# Designing a minibinder for a phage tail tube assembly chaperone

A phenylalanine juts from a helix of this Lactobacillaceae phage tail tube assembly chaperone, offering its ring to a 71-residue helical minibinder. Nothing here was made or tested in a laboratory: structures and binding effects alike are predictions.

Target sequence: MADIKYKIDGVMTKLATFKQSFRNQKKAFAYQASIADLESTMDELSDKEQILMYSSVGDKQIDFLADILKLDDDQKDKLEDLSFEEISEHVNYIVERIMGKTDKEIKEDAEKAEQEESGLTEQ

Starting binder: SEEEEMLAAYREAFEAFLEAAMKLNDPEIRARVEEIIEEVEDLGPDEIAELSSGLNELINEYQKRMRRRLQ

Modelled complex:
Amino acid sequence: MADIKYKIDGVMTKLATFKQSFRNQKKAFAYQASIADLESTMDELSDKEQILMYSSVGDKQIDFLADILKLDDDQKDKLEDLSFEEISEHVNYIVERIMGKTDKEIKEDAEKAEQEESGLTEQ
Amino acid sequence: SEEEEMLAAYREAFEAFLEAAMKLNDPEIRARVEEIIEEVEDLGPDEIAELSSGLNELINEYQKRMRRRLQ
Repeated sequence: MADIKYKIDGVMTKLATFKQSFRNQKKAFAYQASIADLESTMDELSDKEQILMYSSVGDKQIDFLADILKLDDDQKDKLEDLSFEEISEHVNYIVERIMGKTDKEIKEDAEKAEQEESGLTEQ
Repeated sequence: SEEEEMLAAYREAFEAFLEAAMKLNDPEIRARVEEIIEEVEDLGPDEIAELSSGLNELINEYQKRMRRRLQ
């Protein structure tokens, strides 16, 4: 399998390398399951509890990124300076690559989604 | 065999993801999971990865909607 190379600006100075492997795909499944479990109770949570739940989601996202990209503690600390949205975008990219989407496919999907959101005001 | 054990563990991880996703309050996600569960024993790794990617897209859209409700 070809190596996948990725760098998070502001967090790391060199490209990390990871593979589309059984090990990484199982890690992605476990990550996705843990997020869904947290979010499954959302309708039962108060607004304050939902905010705390999303803080836990962010912690799991950072742990997943650090595991796949082999980040050290300093790099994990730098991840915490990013917004939730930025962290989520990095996670989604890595999950999609691990599952076999190419960089081109991911960019095309993101471009289509952006166009659809922009078109919502044209009804 | 070693290959069979690896594939079984892989399917178990995917099934755990499916079970968690089924708990989300979204009819489209639940319907998709139900379709996948009916055939999961017959799926190979490439098919599972592709289905996981498609399901992940539905979950991402659910998450965006839920986050917007908090605003």

That ring is the target's Phe29, and the binder's first and third helices lie across it. Each round mutates the current lead, initially the starting binder, and is compared with it.

## Leucines 24 and 70 to glutamate

Leu24 rests on the target's Ala36, Glu39 and Ser40, and Leu70 on its Met42, Gln50 and Tyr54. Can both take a charge?

The variant is predicted to bind far worse, and no reliable pose emerges. Charged groups probably suit these packing sites poorly.

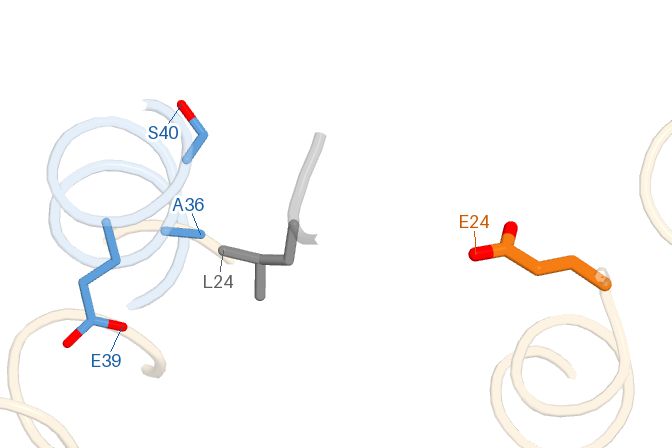
Leucine 24 to glutamate, overlaid on the earlier pose near Ala36, Glu39 and Ser40, with the old side chain gray, the new orange and target residues blue. In every panel, a dashed line is a polar contact in that particular model; the text counts only contacts that most of the models share.

## Asparagine 25 to serine, asparagine 56 to arginine

Asn25, in a loop, hydrogen-bonds to the target's Asp43, and Asn56 to its Gln32, Asn92 and Glu96. What happens when both change?

The design ranks worse. Ser25 keeps its bond, but Arg56 only packs against the target's Val95, so the lost polar network may be responsible.

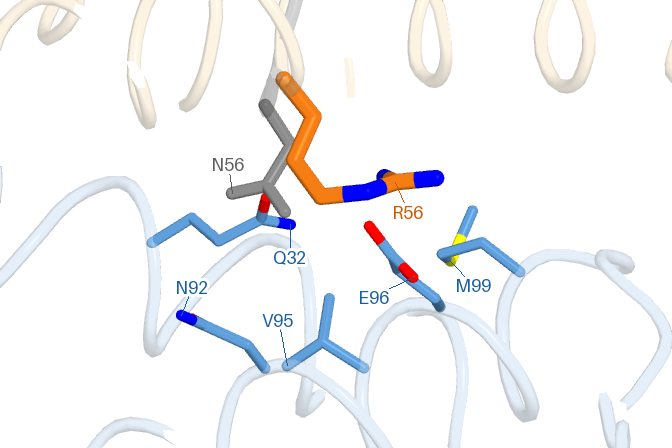
Asparagine 56 to arginine, near the target's Gln32, Asn92, Val95 and Glu96.

## Tyrosine 10 to serine, alanine 21 to tryptophan

Tyr10 lies across the target's Phe22, Gln25, Lys26 and Phe29, hydrogen-bonding to Gln25. Ala21 grazes its Ala36. Can bulk move along the first helix?

A large predicted loss follows. Trp21 packs on the target's Ala36 and bonds to its Gln32 backbone, but Ser10 seems too small to cover the aromatic patch.

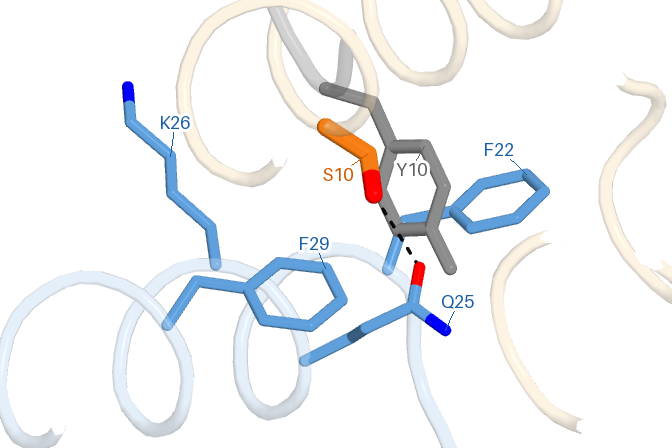
Tyrosine 10 to serine, near the target's Phe22, Gln25, Lys26 and Phe29.

## Tyrosine 10 to valine, phenylalanine 14 to glutamine

Tyr10 and Phe14 both touch the target's Phe29. Do they need their rings?

This variant scores far below the current lead. Val10 reaches both target phenylalanines and Gln14 still meets Phe29, but smaller or more polar groups probably bury those rings less well.

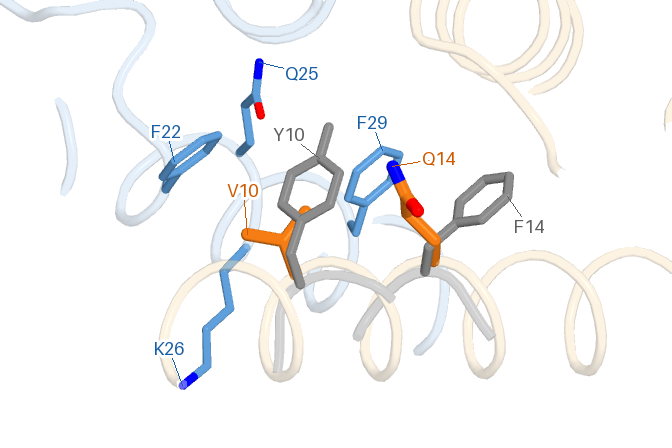
Tyrosine 10 to valine and phenylalanine 14 to glutamine, near the target's Phe22 and Phe29.

## Methionine 6 to glutamine, tyrosine 62 to tryptophan

Met6 packs against the target's Phe22, while Tyr62, on the third helix, only brushes its Glu39. How does this pair fare?

It is expected to be a stronger binder and becomes the current lead. Gln6 makes no lasting contact, but Trp62 settles against the target's Glu39. The larger ring may add useful packing, though neither mutation is tried alone.

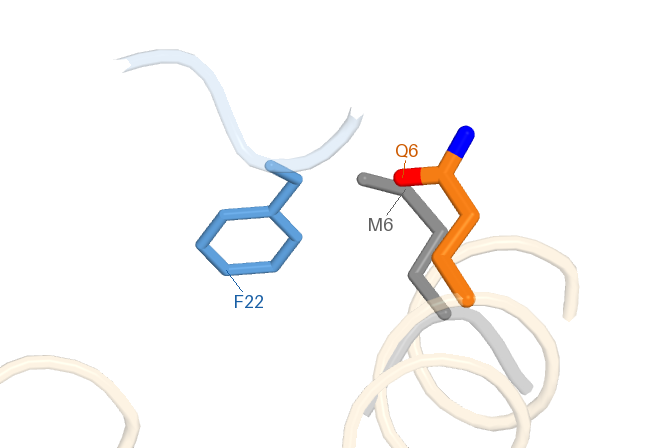
Methionine 6 to glutamine, near the target's Phe22.

## Tyrosine 10 to arginine, glutamate 57 to leucine

Tyr10 covers the aromatic patch. Glu57 forms a salt bridge with the target's Lys101, though near its like-charged Asp109. Does relocating a charge help?

The design ranks far worse. Arg10 keeps the target's Phe22 and Gln25 but misses Lys26 and Phe29, and Leu57 cannot form the salt bridge. Either loss could matter.

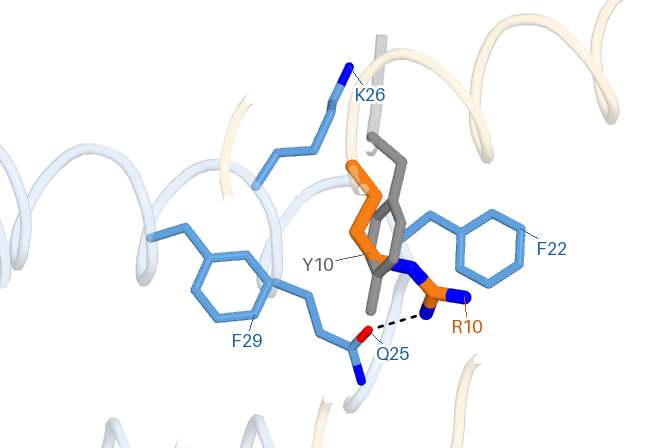
Tyrosine 10 to arginine, near the target's Phe22, Gln25, Lys26 and Phe29.

## Tyrosine 10 to valine, proline 45 to leucine, asparagine 60 to phenylalanine

Tyr10 and Pro45 share the target's Phe22, and Asn60 hydrogen-bonds to its Asn92. Will hydrophobic replacements serve?

The variant is predicted to bind worse. Val10 and Leu45 still touch Phe22, but Phe60 finds no steady partner. Hydrogen bonds to the target's Gln25 and Asn92 go, apparently without compensation.

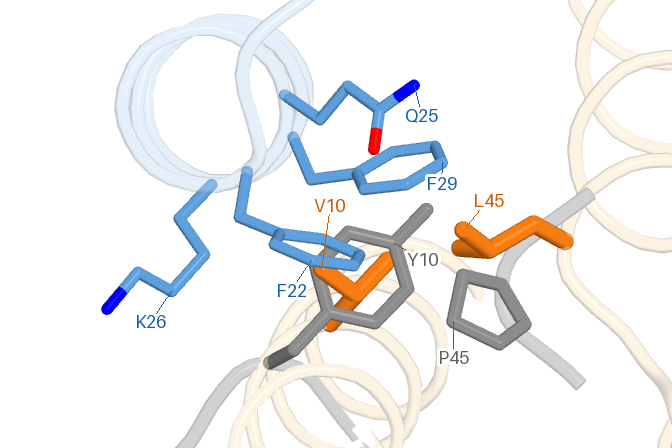
Tyrosine 10 to valine and proline 45 to leucine, near the target's Phe22 and Phe29.

## Tryptophan 62 to tyrosine, glutamine 63 to lysine

Both residues pack against the target's Glu39, and Gln63 also hydrogen-bonds to it. Would a smaller ring and a positive charge suit this acid?

The result is a large predicted loss. Tyr62 hardly reaches Glu39, and Lys63 packs there without a hydrogen bond or salt bridge. Fit may matter more here than opposite charge.

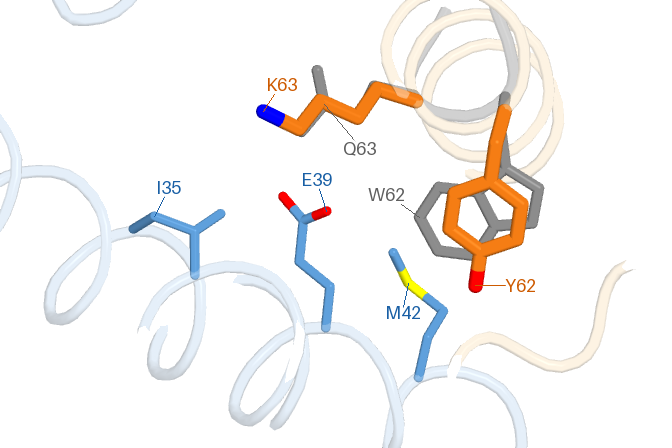
Tryptophan 62 to tyrosine and glutamine 63 to lysine, near the target's Ile35, Glu39 and Met42.

## Phenylalanine 17 to tyrosine, alanine 20 to asparagine, isoleucine 48 to leucine

Phe17 touches the target's Phe29 and Gln32, Ala20 its Ala33, and Ile48 its Phe29. How much do modest changes matter here?

This design scores far below the current lead. Tyr17 keeps its contacts and Asn20 adds a bond to the target's Ala33 backbone, but Leu48 loses Phe29. The core may be sensitive to shape and added polarity.

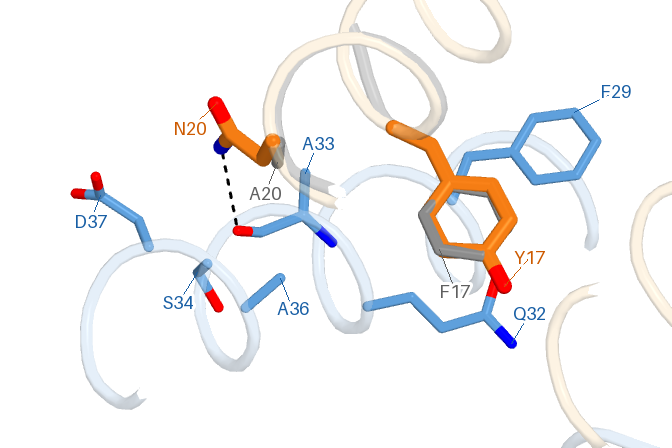
Phenylalanine 17 to tyrosine and alanine 20 to asparagine, near the target's Phe29, Gln32 and Ala33.

## Tyrosine 10 to methionine, asparagine 56 to histidine, arginine 69 to glutamate

Tyr10 spans the aromatic patch, Asn56 bonds to the target's Gln32, and Arg69 pairs with its Asp43. What do these mutations bring?

A much weaker binder is expected. Met10 keeps much of the packing and His56 bonds to the target's Asn92, but Glu69 loses the salt bridge. Placing an acid near Asp43 is a plausible cost.

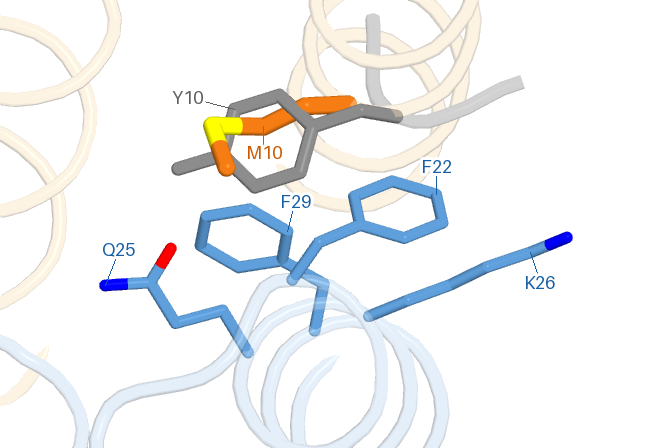
Tyrosine 10 to methionine, near the target's Phe22, Gln25 and Phe29.

## Tyrosine 10 and alanine 49 to leucine, asparagine 60 to methionine

Tyr10 bonds to the target's Gln25, Ala49 touches its Met99, and Asn60 bonds to its Asn92. Can packing replace hydrogen bonds?

The design ranks about the same, so the current lead stays. Leu10 holds the target's Phe22, Gln25 and Phe29, Leu49 reaches Gln25 as well as Met99, and Met60 rests on Asn92. New packing may offset the lost bonds.

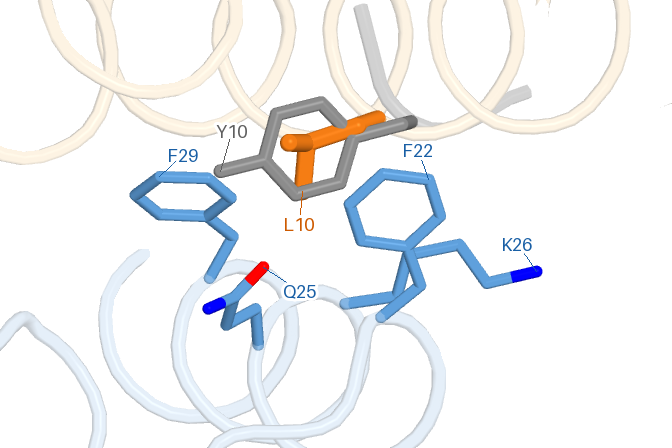
Tyrosine 10 to leucine, near the target's Phe22, Gln25 and Phe29.

## Phenylalanine 14 to tyrosine, lysine 23 to phenylalanine

Phe14 leans on the target's Phe29, and Lys23 pairs with its Asp37. Do different rings fit here?

The variant is predicted to bind far worse. Tyr14 still meets Phe29, while Phe23 merely skims the target's Ser40. The missing salt bridge is a likely cost, and the added hydroxyl may be another.

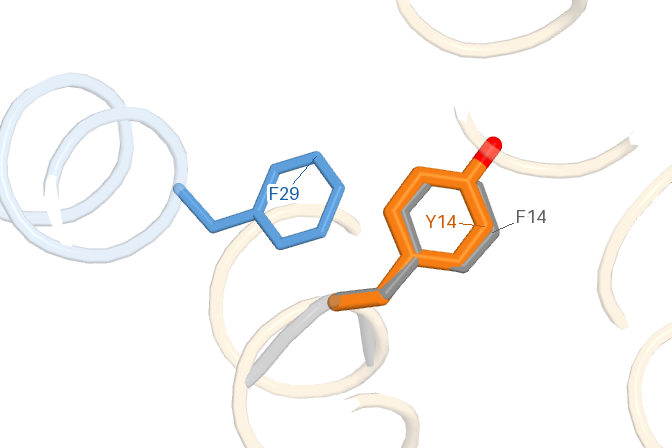
Phenylalanine 14 to tyrosine, near the target's Phe29.

## Alanine 9 to tryptophan, alanine 49 to aspartate

Ala9 grazes the target's Lys26, and Ala49 sits against its Met99. Is there room for more?

The design ranks far worse, with no dependable pose. Burying an acid against methionine would be costly, though the bulky tryptophan could also interfere.

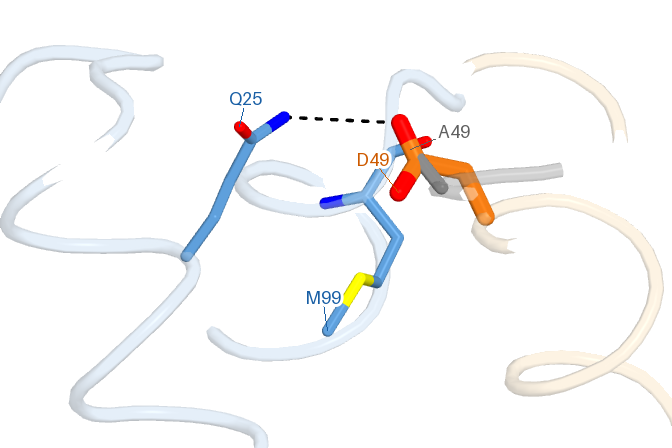
Alanine 49 to aspartate, near the target's Gln25 and Met99.

## Alanine 9 to glutamate, alanine 49 to leucine, serine 52 to alanine

Ala9 lies by the target's Lys26, Ala49 on its Met99, and Ser52 on its Phe29. How do these replacements compare?

They bring a predicted gain, and this becomes the current lead. Glu9 forms a salt bridge with the target's Lys26, Leu49 spans Gln25 and Met99, and Ala52 touches Phe29 and Met99. An edge charge pair and a less polar core may both contribute.

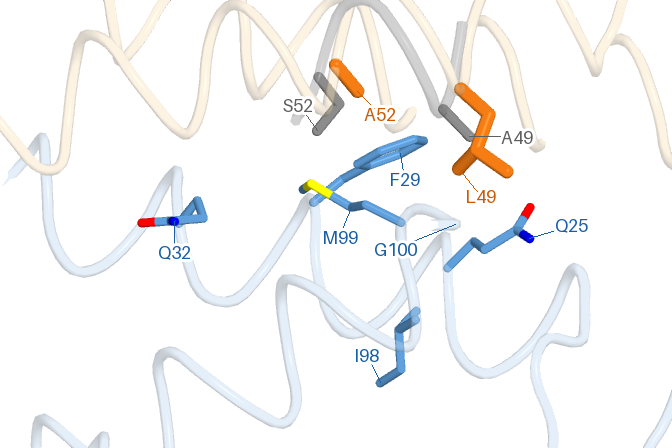
Alanine 49 to leucine and serine 52 to alanine, near the target's Gln25, Phe29 and Met99.

## Leucine 24 to valine, proline 45 to isoleucine, methionine 66 to glutamine

Leu24 covers the target's Ala36 and Ser40, Pro45 its Phe22, and Met66 its Met42. Can these outlying contacts be reshaped?

The variant scores far below the current lead. Gln66 keeps its partner, but Val24 scarcely reaches and Ile45 loses contact. The binder's Tyr10 and Phe17 also leave the target's Phe29, suggesting that the first helix shifts.

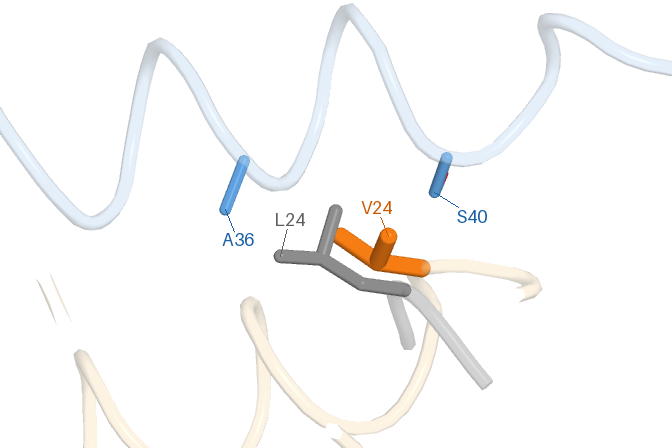
Leucine 24 to valine, near the target's Ala36 and Ser40.

## Tyrosine 10 to methionine, arginine 67 to tyrosine

Tyr10 covers the aromatic patch. Arg67 pairs with the target's Glu39 and packs against its Tyr54 and Phe84. What if the tyrosine changes ends?

Predicted binding is essentially unchanged, and the current lead stays. Met10 touches only the target's Phe22, while Tyr67 gives up the salt bridge but packs on Tyr54, Phe84 and Glu85. The contacts do not fully explain the tie.

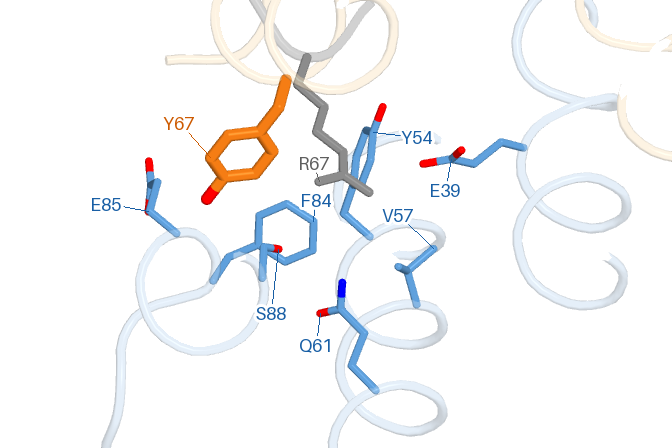
Arginine 67 to tyrosine, near the target's Glu39, Tyr54, Phe84 and Glu85.

## The resulting binder

The best design comes from round 14 and ranks better than the start, with a confidently predicted interface. It carries Gln6, Glu9, Leu49, Ala52 and Trp62.

Final binder: SEEEEQLAEYREAFEAFLEAAMKLNDPEIRARVEEIIEEVEDLGPDEILELASGLNELINEWQKRMRRRLQ

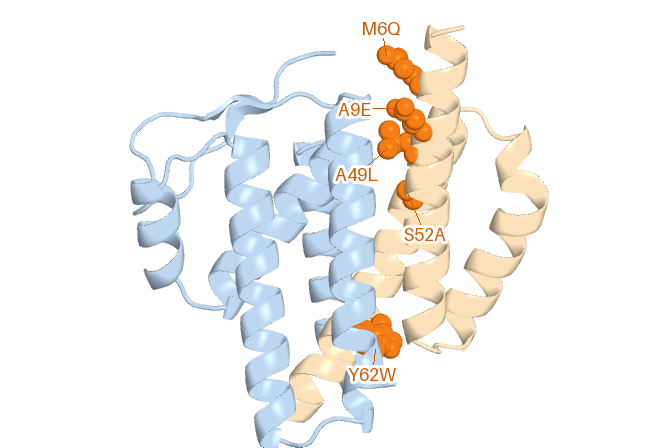
The final complex, with the target pale blue, the binder pale orange and side chains that differ from the start as orange spheres.

## What this target wants

Because mutations came in groups, advice on single positions is inference. The predictions favor a nonpolar cradle for the target's Phe29 and Met99, built from the binder's Phe14, Phe17, Ile48, Leu49 and Ala52. Binder position 10 suits a sizeable uncharged side chain: tyrosine is retained, though leucine and methionine each appear in a design that ties.

Farther out, they favor the binder's Leu24 on the target's Ala36, Pro45 on Phe22, Trp62 and Gln63 on Glu39, and Met66 and Leu70 on Met42. Polar partners complete the interface, with the binder's Glu9 meeting the target's Lys26, Lys23 meeting Asp37, Asn56 meeting Gln32, Glu57 meeting Lys101 and Arg69 meeting Asp43.

The predictions argue against acids at binder positions 24, 49 and 70, added polarity around the target's Phe29, small side chains at binder positions 10 and 24, and giving up salt bridges without packing in return.